Mutating an antibody Fv against a dodecin domain-containing protein

The target was a dodecin domain-containing protein from Sphingomonas sp. BK235.

Target sequence: MPRFAITYSGAGMANVSVERHDSRAEARRAAVSTATSMLLAEGDRFQQGAVDCEVRHEVTGRAERFRVTLSVQKVA

Starting heavy and light chains, each numbered sequentially: VH: QVQLEQSGAEVKKPGSSVKVSCKASGPNANYYAISWVRQAPGQGLEWMGRILPLTGYANYAQKFQGRVTFTADKSTATSYMELRSLKSEDTAVYYCARERFFGKVYGMDVWGLGTTVTVSS VL: DIVMTQSPLSLPVIPGEPASISCRSSQSLLYSNGINYLDWYLQKPGQSPQLLIYLASNRFSGVPDRFSGSGSGTDFTLTISRVEAEDVGVYYCLQTLQVNPRTFGGGTKLEIK

The two are predicted to dock like this:
Amino acid sequence: MPRFAITYSGAGMANVSVERHDSRAEARRAAVSTATSMLLAEGDRFQQGAVDCEVRHEVTGRAERFRVTLSVQKVA
Amino acid sequence: QVQLEQSGAEVKKPGSSVKVSCKASGPNANYYAISWVRQAPGQGLEWMGRILPLTGYANYAQKFQGRVTFTADKSTATSYMELRSLKSEDTAVYYCARERFFGKVYGMDVWGLGTTVTVSS
Amino acid sequence: DIVMTQSPLSLPVIPGEPASISCRSSQSLLYSNGINYLDWYLQKPGQSPQLLIYLASNRFSGVPDRFSGSGSGTDFTLTISRVEAEDVGVYYCLQTLQVNPRTFGGGTKLEIK
């Protein structure tokens, strides 16, 4: 099972998690789940914020970068 | 104030299953990860895995892969650990712990009181 | 898996004196962002573990300043500048770099002489 380094950054923090996943797609899903939990758990800080994610395969060095955002917009 | 309330002690026979509950109180309870950690009598701490209650996503330590299942009921803010095919070496105190993700507070900052599971014939 | 080795296994101390607990990892816990992913926990007799130090050197809220964490890479130390009777218990380090699995050290029992 390959290892991925998943980096989360935003709101003055940087956090890393080295995880084993069957595929990059699974690592990406884990990253999105975690970033979503981060945004909702610290609600006031992240309800209109973002977590920048990097998923890096530790052997090949291939990386994906994406941003998970939470926003609340008034709907007239 | 965040608190983790665990279910009561259990006595089980080898080959059976046990399901331990962990009810979280406080704001945003479903958004924090819950880790499961066990401690056999006179032994150290052993990490079993974690669940993200919001999404149901779980990670299991390889030692327990296939024998343990984590679930979460968001409506009651309760997480569950089910360990199957119990053996005498599974006799332990089972803890749940909340994980913080961010900067100034990181790590397992709130722990349940533990649930003693005794596996004997 | 990252193996965590603690020493000593047992540490008898006289109240008022300093204490030092070592934790060594089989792989570096220093990530390229300059952060060491190691925590320290205390389990007092009959209690659940409690967080003391996170990310090698940061005291958790409410932890007295006589506790400090230091080290980098593979070698880490928890220092208690003046041991008090309430500090009795088993201290565990935990590596948090690798999530599957996270691994604890074997523990160091601090006790009063």

All structures and binding effects described here were computed rather than measured.

In the first trial, when heavy Leu54→Val, Tyr57→Asn and Phe102→Trp were made, the antibody was predicted to bind far worse than the starting design. Heavy Leu54 had rested on target Thr36 and Leu40, heavy Tyr57 on target His21 and Ala30, and heavy Phe102 on target Met38 and Glu42. All three mutations thus altered packing along the target's helix, but the variant could not be placed reliably, and none could be blamed alone.

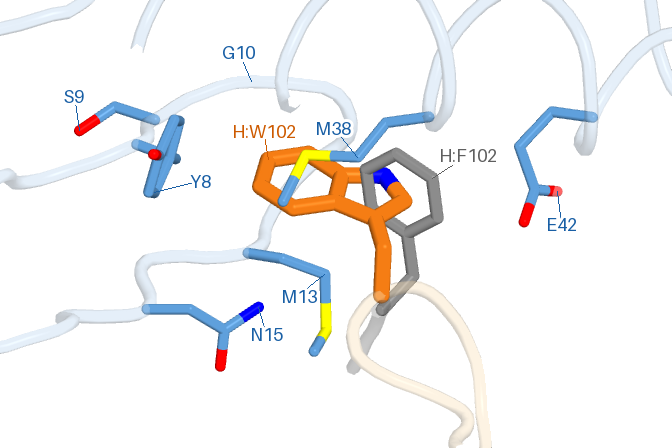
Heavy Phe102→Trp near target Met13, Asn15, Met38 and Glu42, with the old side chain gray, the new one orange and target residues blue. Each close-up shows one of several predicted models, with close polar atoms joined by dashes; the text follows the consensus of the predictions, so the two can differ.

Relative to the starting design, heavy Tyr31→Glu and Arg50→Tyr with light Val99→Leu weakened the predicted association. Heavy Glu31 kept contact with target Ala41 but lost target Leu40, and the neutral heavy Tyr50 could not replace the arginine's salt bridge to target Glu19. Light Leu99 preserved a backbone hydrogen bond to target Val18 but no longer leaned on target Glu19. Losses of both charge pairing and nonpolar contact probably contributed.

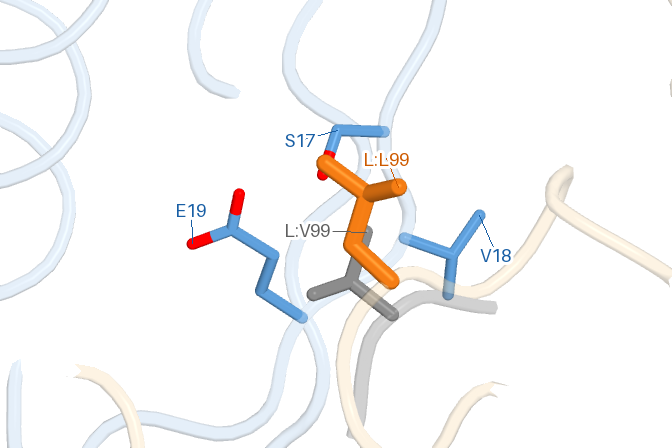
Light Val99→Leu beside target Ser17, Val18 and Glu19.

Heavy Asn28→Ser with light Leu97→Ile and Val99→Thr was flagged for a large predicted loss of affinity. Heavy Asn28 had hydrogen-bonded to the backbone of target Ala41, while both light residues, in CDR-L3, had paired their backbones with target Val18 on a strand. Even conservative replacements might disturb such geometry, although no dependable structure emerged to show it.

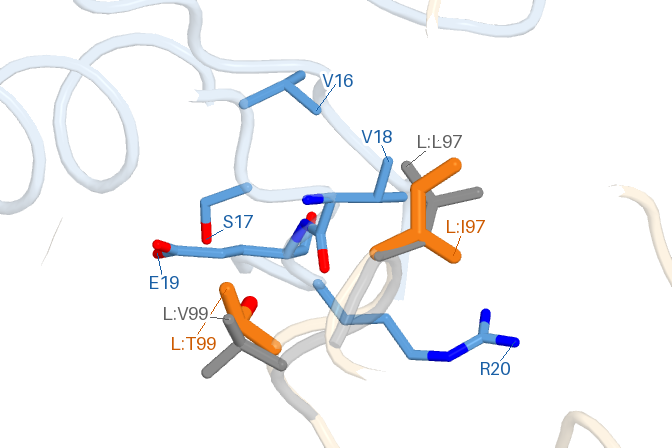
Light Val99→Thr and Leu97→Ile, laid onto the earlier pose along target Val16 to Arg20.

With light Gln27→His, Tyr37→Arg and Leu97→Trp, the modelled interface was likely far worse than that of the starting design. Light Gln27 had made no lasting contact, but light Tyr37 and Leu97 had covered target Val16 and Val18. A charge and a bulky ring may have suited these small nonpolar residues poorly; the variant's position on the target remained uncertain.

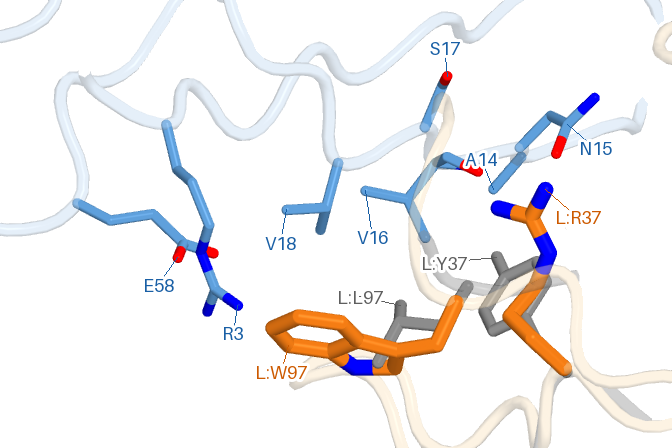
Light Tyr37→Arg and Leu97→Trp, superimposed on the earlier pose near target Val16 and Val18.

The next change combined heavy Tyr57→Ala and Tyr106→His with light Leu97→Arg, and the predicted hold was much looser. Alanine lacked the ring and hydroxyl with which heavy Tyr57 had packed against and hydrogen-bonded to target His21. Heavy Tyr106 had lain against target Asn15, and light Leu97 against target Val18. Without a credible model of the complex, the cause stayed unresolved.

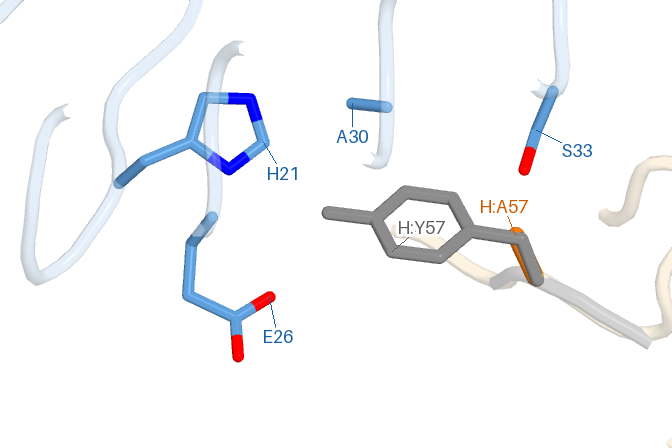
Heavy Tyr57→Ala, laid onto the earlier pose near target His21, Ala30 and Ser33.

Compared with the starting design, heavy Asn28→Thr, Pro53→Glu and Phe102→Gly were about equivalent in predicted binding and were not kept. Heavy Thr28 let go of target Ala41, and heavy position 53 had no steady partner before or after. Heavy Gly102 merely brushed target Met13, giving up the ring's contacts with target Met38 and Glu42. That ring therefore seemed dispensable, unless the other mutations compensated.

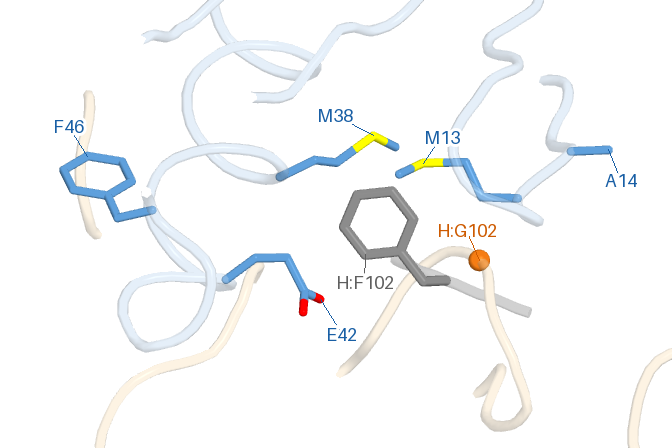
Heavy Phe102→Gly near target Met13, Met38 and Glu42.

When heavy Tyr106→Arg was made alone, the antibody was predicted to bind better, and this became the best design so far. The CDR-H3 arginine retained the packing against target Asn15 and added a hydrogen bond to it, plausibly because a long, flexible donor could reach the amide. Elsewhere, heavy Tyr57 gained contact with target Ser33, and light Asn100 a backbone hydrogen bond to target Arg20.

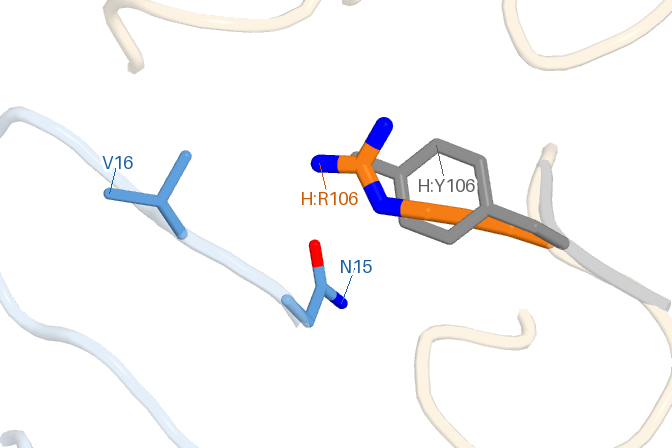
Heavy Tyr106→Arg beside target Asn15 and Val16.

Relative to that design, heavy Leu52→Ile did not appreciably alter the predicted association and was set aside. Both isomers sat against target Ser33 and Thr34 on the helix, suggesting that this CDR-H2 position tolerated either branching pattern.

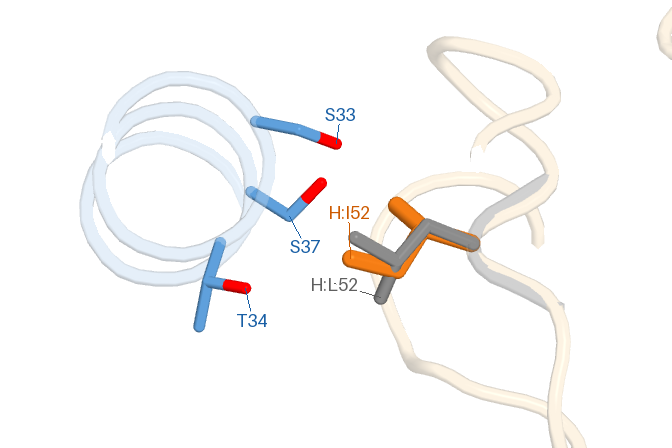
Heavy Leu52→Ile near target Ser33, Thr34 and Ser37.

For heavy Tyr31→Leu, the prediction signalled a loss of affinity. The CDR-H1 leucine still touched target Leu40 and Ala41, so its own contacts did not explain the result, although heavy Leu54 lost contact with target Thr36. A broad aromatic ring may have covered this stretch of helix better than either leucine or the earlier glutamate.

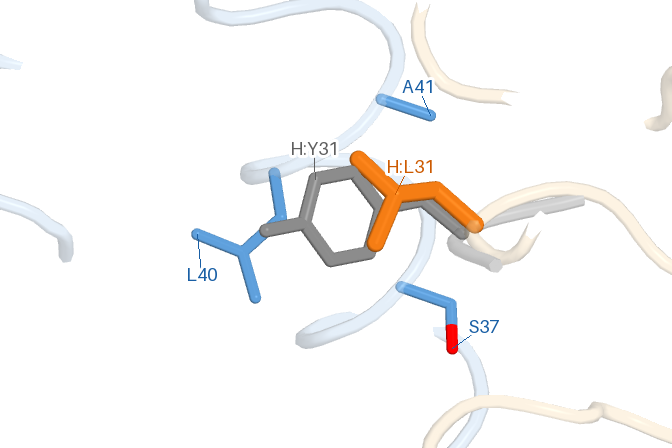
Heavy Tyr31→Leu near target Ser37, Leu40 and Ala41.

The computed interface for heavy Asn28→Leu and Arg106→Asp with light Asn33→Tyr was likely far worse than that of the best design so far. Heavy Leu28 had no side-chain donor for the backbone of target Ala41, and heavy Asp106 put a short acid in place of the donor to target Asn15. Light Asn33 had only grazed target Ala14 and Asn15. Lost hydrogen bonds were a plausible cause, but no trustworthy arrangement of the complex was found.

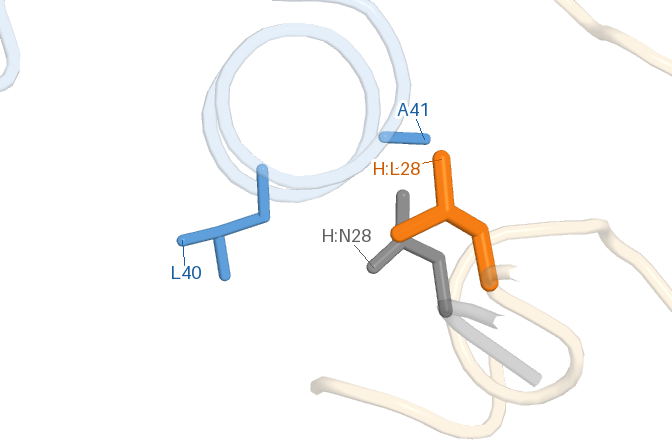
Heavy Asn28→Leu beside target Leu40 and Ala41.

The single change heavy Arg50→Thr made the predicted hold much looser. This CDR-H2 arginine had formed the salt bridge to target Glu19, for which threonine had neither the reach nor the charge, and the variant lacked a well-defined placement. Because the mutation stood alone, it pointed to the bridge as an anchor.

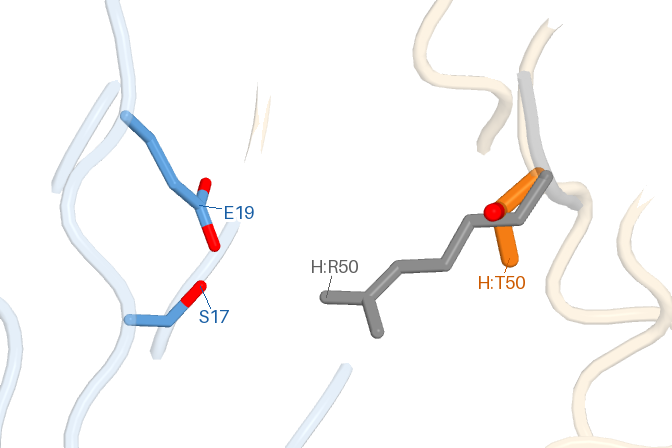
Heavy Arg50→Thr, superimposed on the earlier pose near target Ser17 and Glu19.

Against the best design so far, heavy Glu99→Trp gave stronger predicted binding and was carried forward. Neither residue touched the target consistently, so direct contact could not account for the gain. Nearby heavy Phe101 newly reached target Ala41, hinting that the tryptophan influenced the shape of CDR-H3.

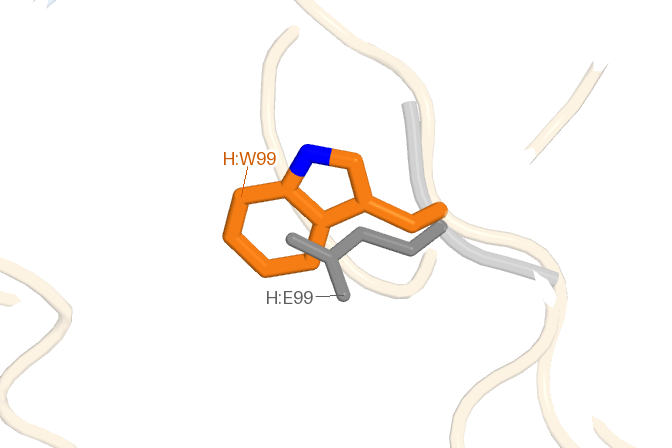
Heavy Glu99→Trp, with no target residue close enough to be drawn.

Once heavy Gly103→Leu and light Ser32→Arg and Asn100→Asp were made, the antibody was expected to bind better, and all three were retained. Light Asp100 kept the hydrogen bonds to target Arg20, while its negative charge added a salt bridge to that residue. Heavy Leu103 only skimmed target Gly12 and Met13. Light Arg32, unlike the serine, lay against target Arg56, despite their like charges. The salt bridge was the most evident benefit, but its contribution was not isolated.

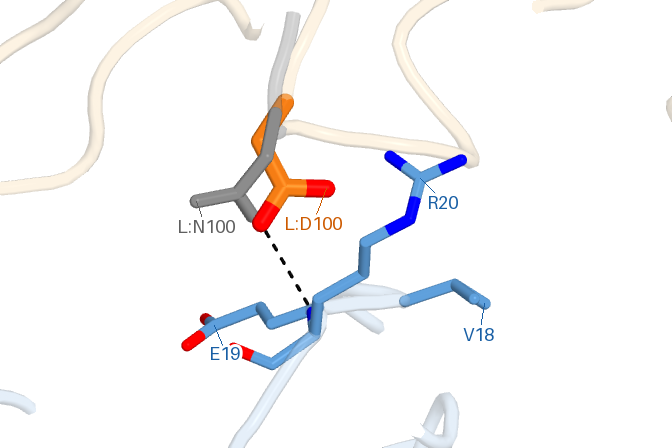
Light Asn100→Asp beside target Val18, Glu19 and Arg20.

Relative to this new design, heavy Phe101→Trp, Phe102→Lys and Lys104→Glu strengthened the predicted association and were also kept. Heavy Phe101 had by then packed only against target Met38, whereas the larger tryptophan spanned target Met13, Asn15, Ser37, Met38, Ala41 and Glu42, its backbone hydrogen-bonding to target Asn15 and Glu42. Heavy Lys102 retained contact with target Met13 and Glu42 and exchanged target Arg45 and Phe46 for target Gly12. Heavy Glu104 made no stable contact but removed a positive charge near target Arg45. Broader packing and reduced repulsion may both have helped.

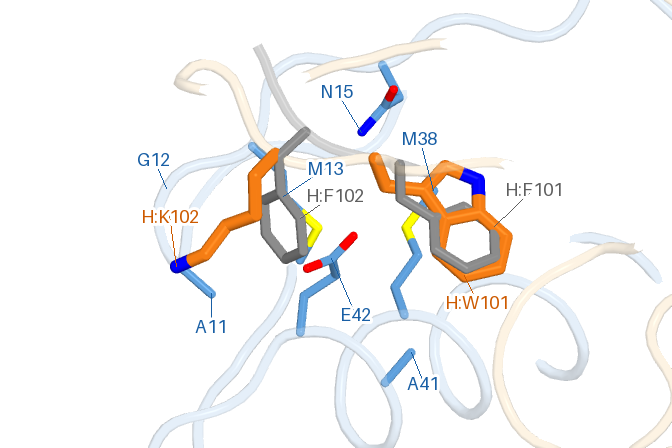
Heavy Phe101→Trp and Phe102→Lys among target Gly12, Met13, Asn15, Met38, Ala41 and Glu42.

Heavy Arg50→Tyr and Tyr57→Leu with light Ile35→Val were flagged for a predicted drop in affinity. Heavy Tyr50 again forfeited the salt bridge to target Glu19. Heavy Leu57 stayed against target Ala30 but, lacking a hydroxyl, lost hydrogen bonds to target Glu19 and His21. Light position 35 scarcely met target Ala14 in either form. Heavy Asn59 also lost its hydrogen bond to target Glu19, so disruption of this polar network was the likeliest cause.

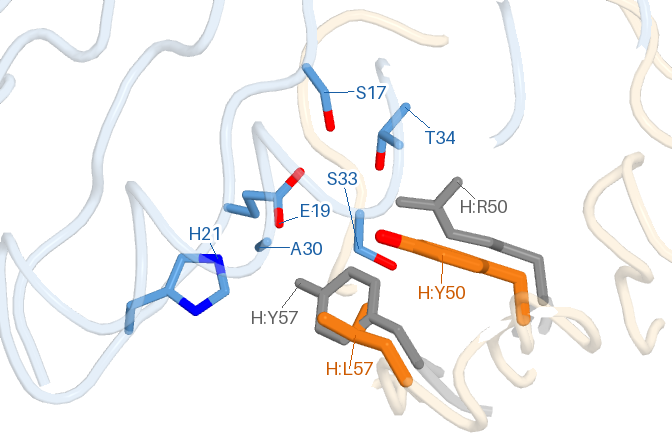
Heavy Tyr57→Leu and Arg50→Tyr near target Glu19, His21 and Ala30.

With heavy Trp101→Phe, Lys102→Pro and Arg106→His, the modelled interface was likely worse than that of the best design so far. Heavy Phe101 reached only target Ser37 and Met38 and lacked both backbone hydrogen bonds. Heavy Pro102 touched target Met13 and Asn15 but left target Gly12 and Glu42, and the shorter heavy His106 lost the hydrogen bond to target Asn15. Neighbouring heavy Leu103 also lost a backbone bond to target Gly12, perhaps because proline constrained the loop. The three effects could not be separated.

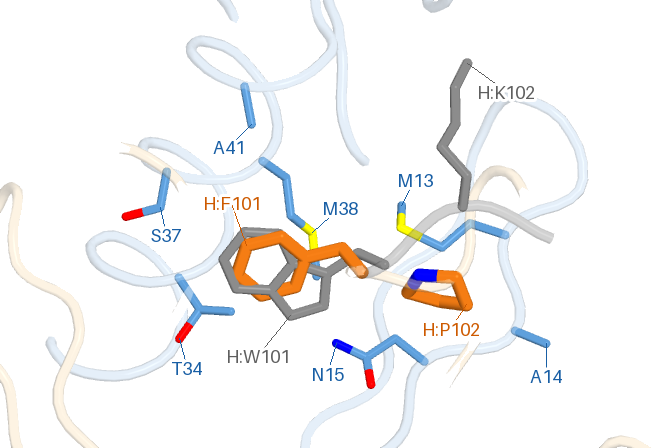
Heavy Trp101→Phe and Lys102→Pro near target Met13, Asn15, Ser37 and Met38.

The best design overall carried heavy Glu99→Trp, Phe101→Trp, Phe102→Lys, Gly103→Leu, Lys104→Glu and Tyr106→Arg, together with light Ser32→Arg and Asn100→Asp. It was predicted to bind far better than the starting design, through a confidently modelled interface.

Final sequences: VH: QVQLEQSGAEVKKPGSSVKVSCKASGPNANYYAISWVRQAPGQGLEWMGRILPLTGYANYAQKFQGRVTFTADKSTATSYMELRSLKSEDTAVYYCARWRWKLEVRGMDVWGLGTTVTVSS VL: DIVMTQSPLSLPVIPGEPASISCRSSQSLLYRNGINYLDWYLQKPGQSPQLLIYLASNRFSGVPDRFSGSGSGTDFTLTISRVEAEDVGVYYCLQTLQVDPRTFGGGTKLEIK

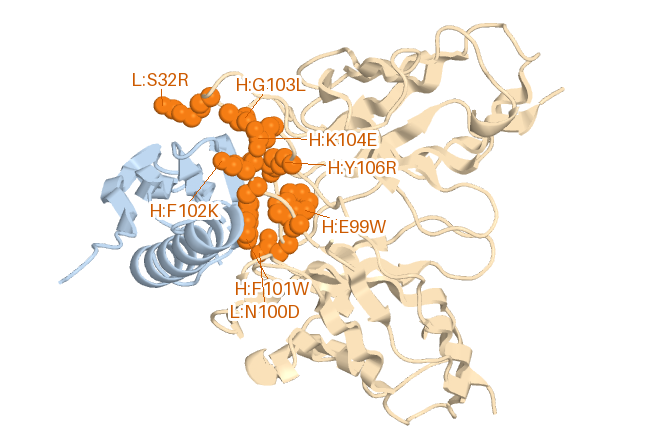
The whole final complex, with the target pale blue, the antibody pale orange and side chains that differ from the start as orange spheres.

The predictions favored a binder that gripped both the target's helix and its strand from Met13 to Arg20. Single mutations gave the clearest support for arginine at heavy 50 opposite target Glu19, arginine at heavy 106 as a donor to target Asn15, tyrosine at heavy 31 over target Leu40 and Ala41, and tryptophan at heavy 99, apparently acting indirectly. Grouped mutations suggested, less certainly, a large aromatic at heavy 101 between strand and helix, tyrosine at heavy 57 for target Glu19 and His21, and an acid at light 100 for target Arg20. They also favored keeping light Tyr37 against target Val16, and light Leu97 and Val99 with their backbones paired to target Val18.

Heavy 52 accepted leucine or isoleucine, and heavy 102 did not appear to need a ring. The changes to avoid, by these predictions, were those that removed the partners of target Glu19 or Asn15, replaced the ring at heavy 31, or altered the light-chain residues holding target Val16 and Val18.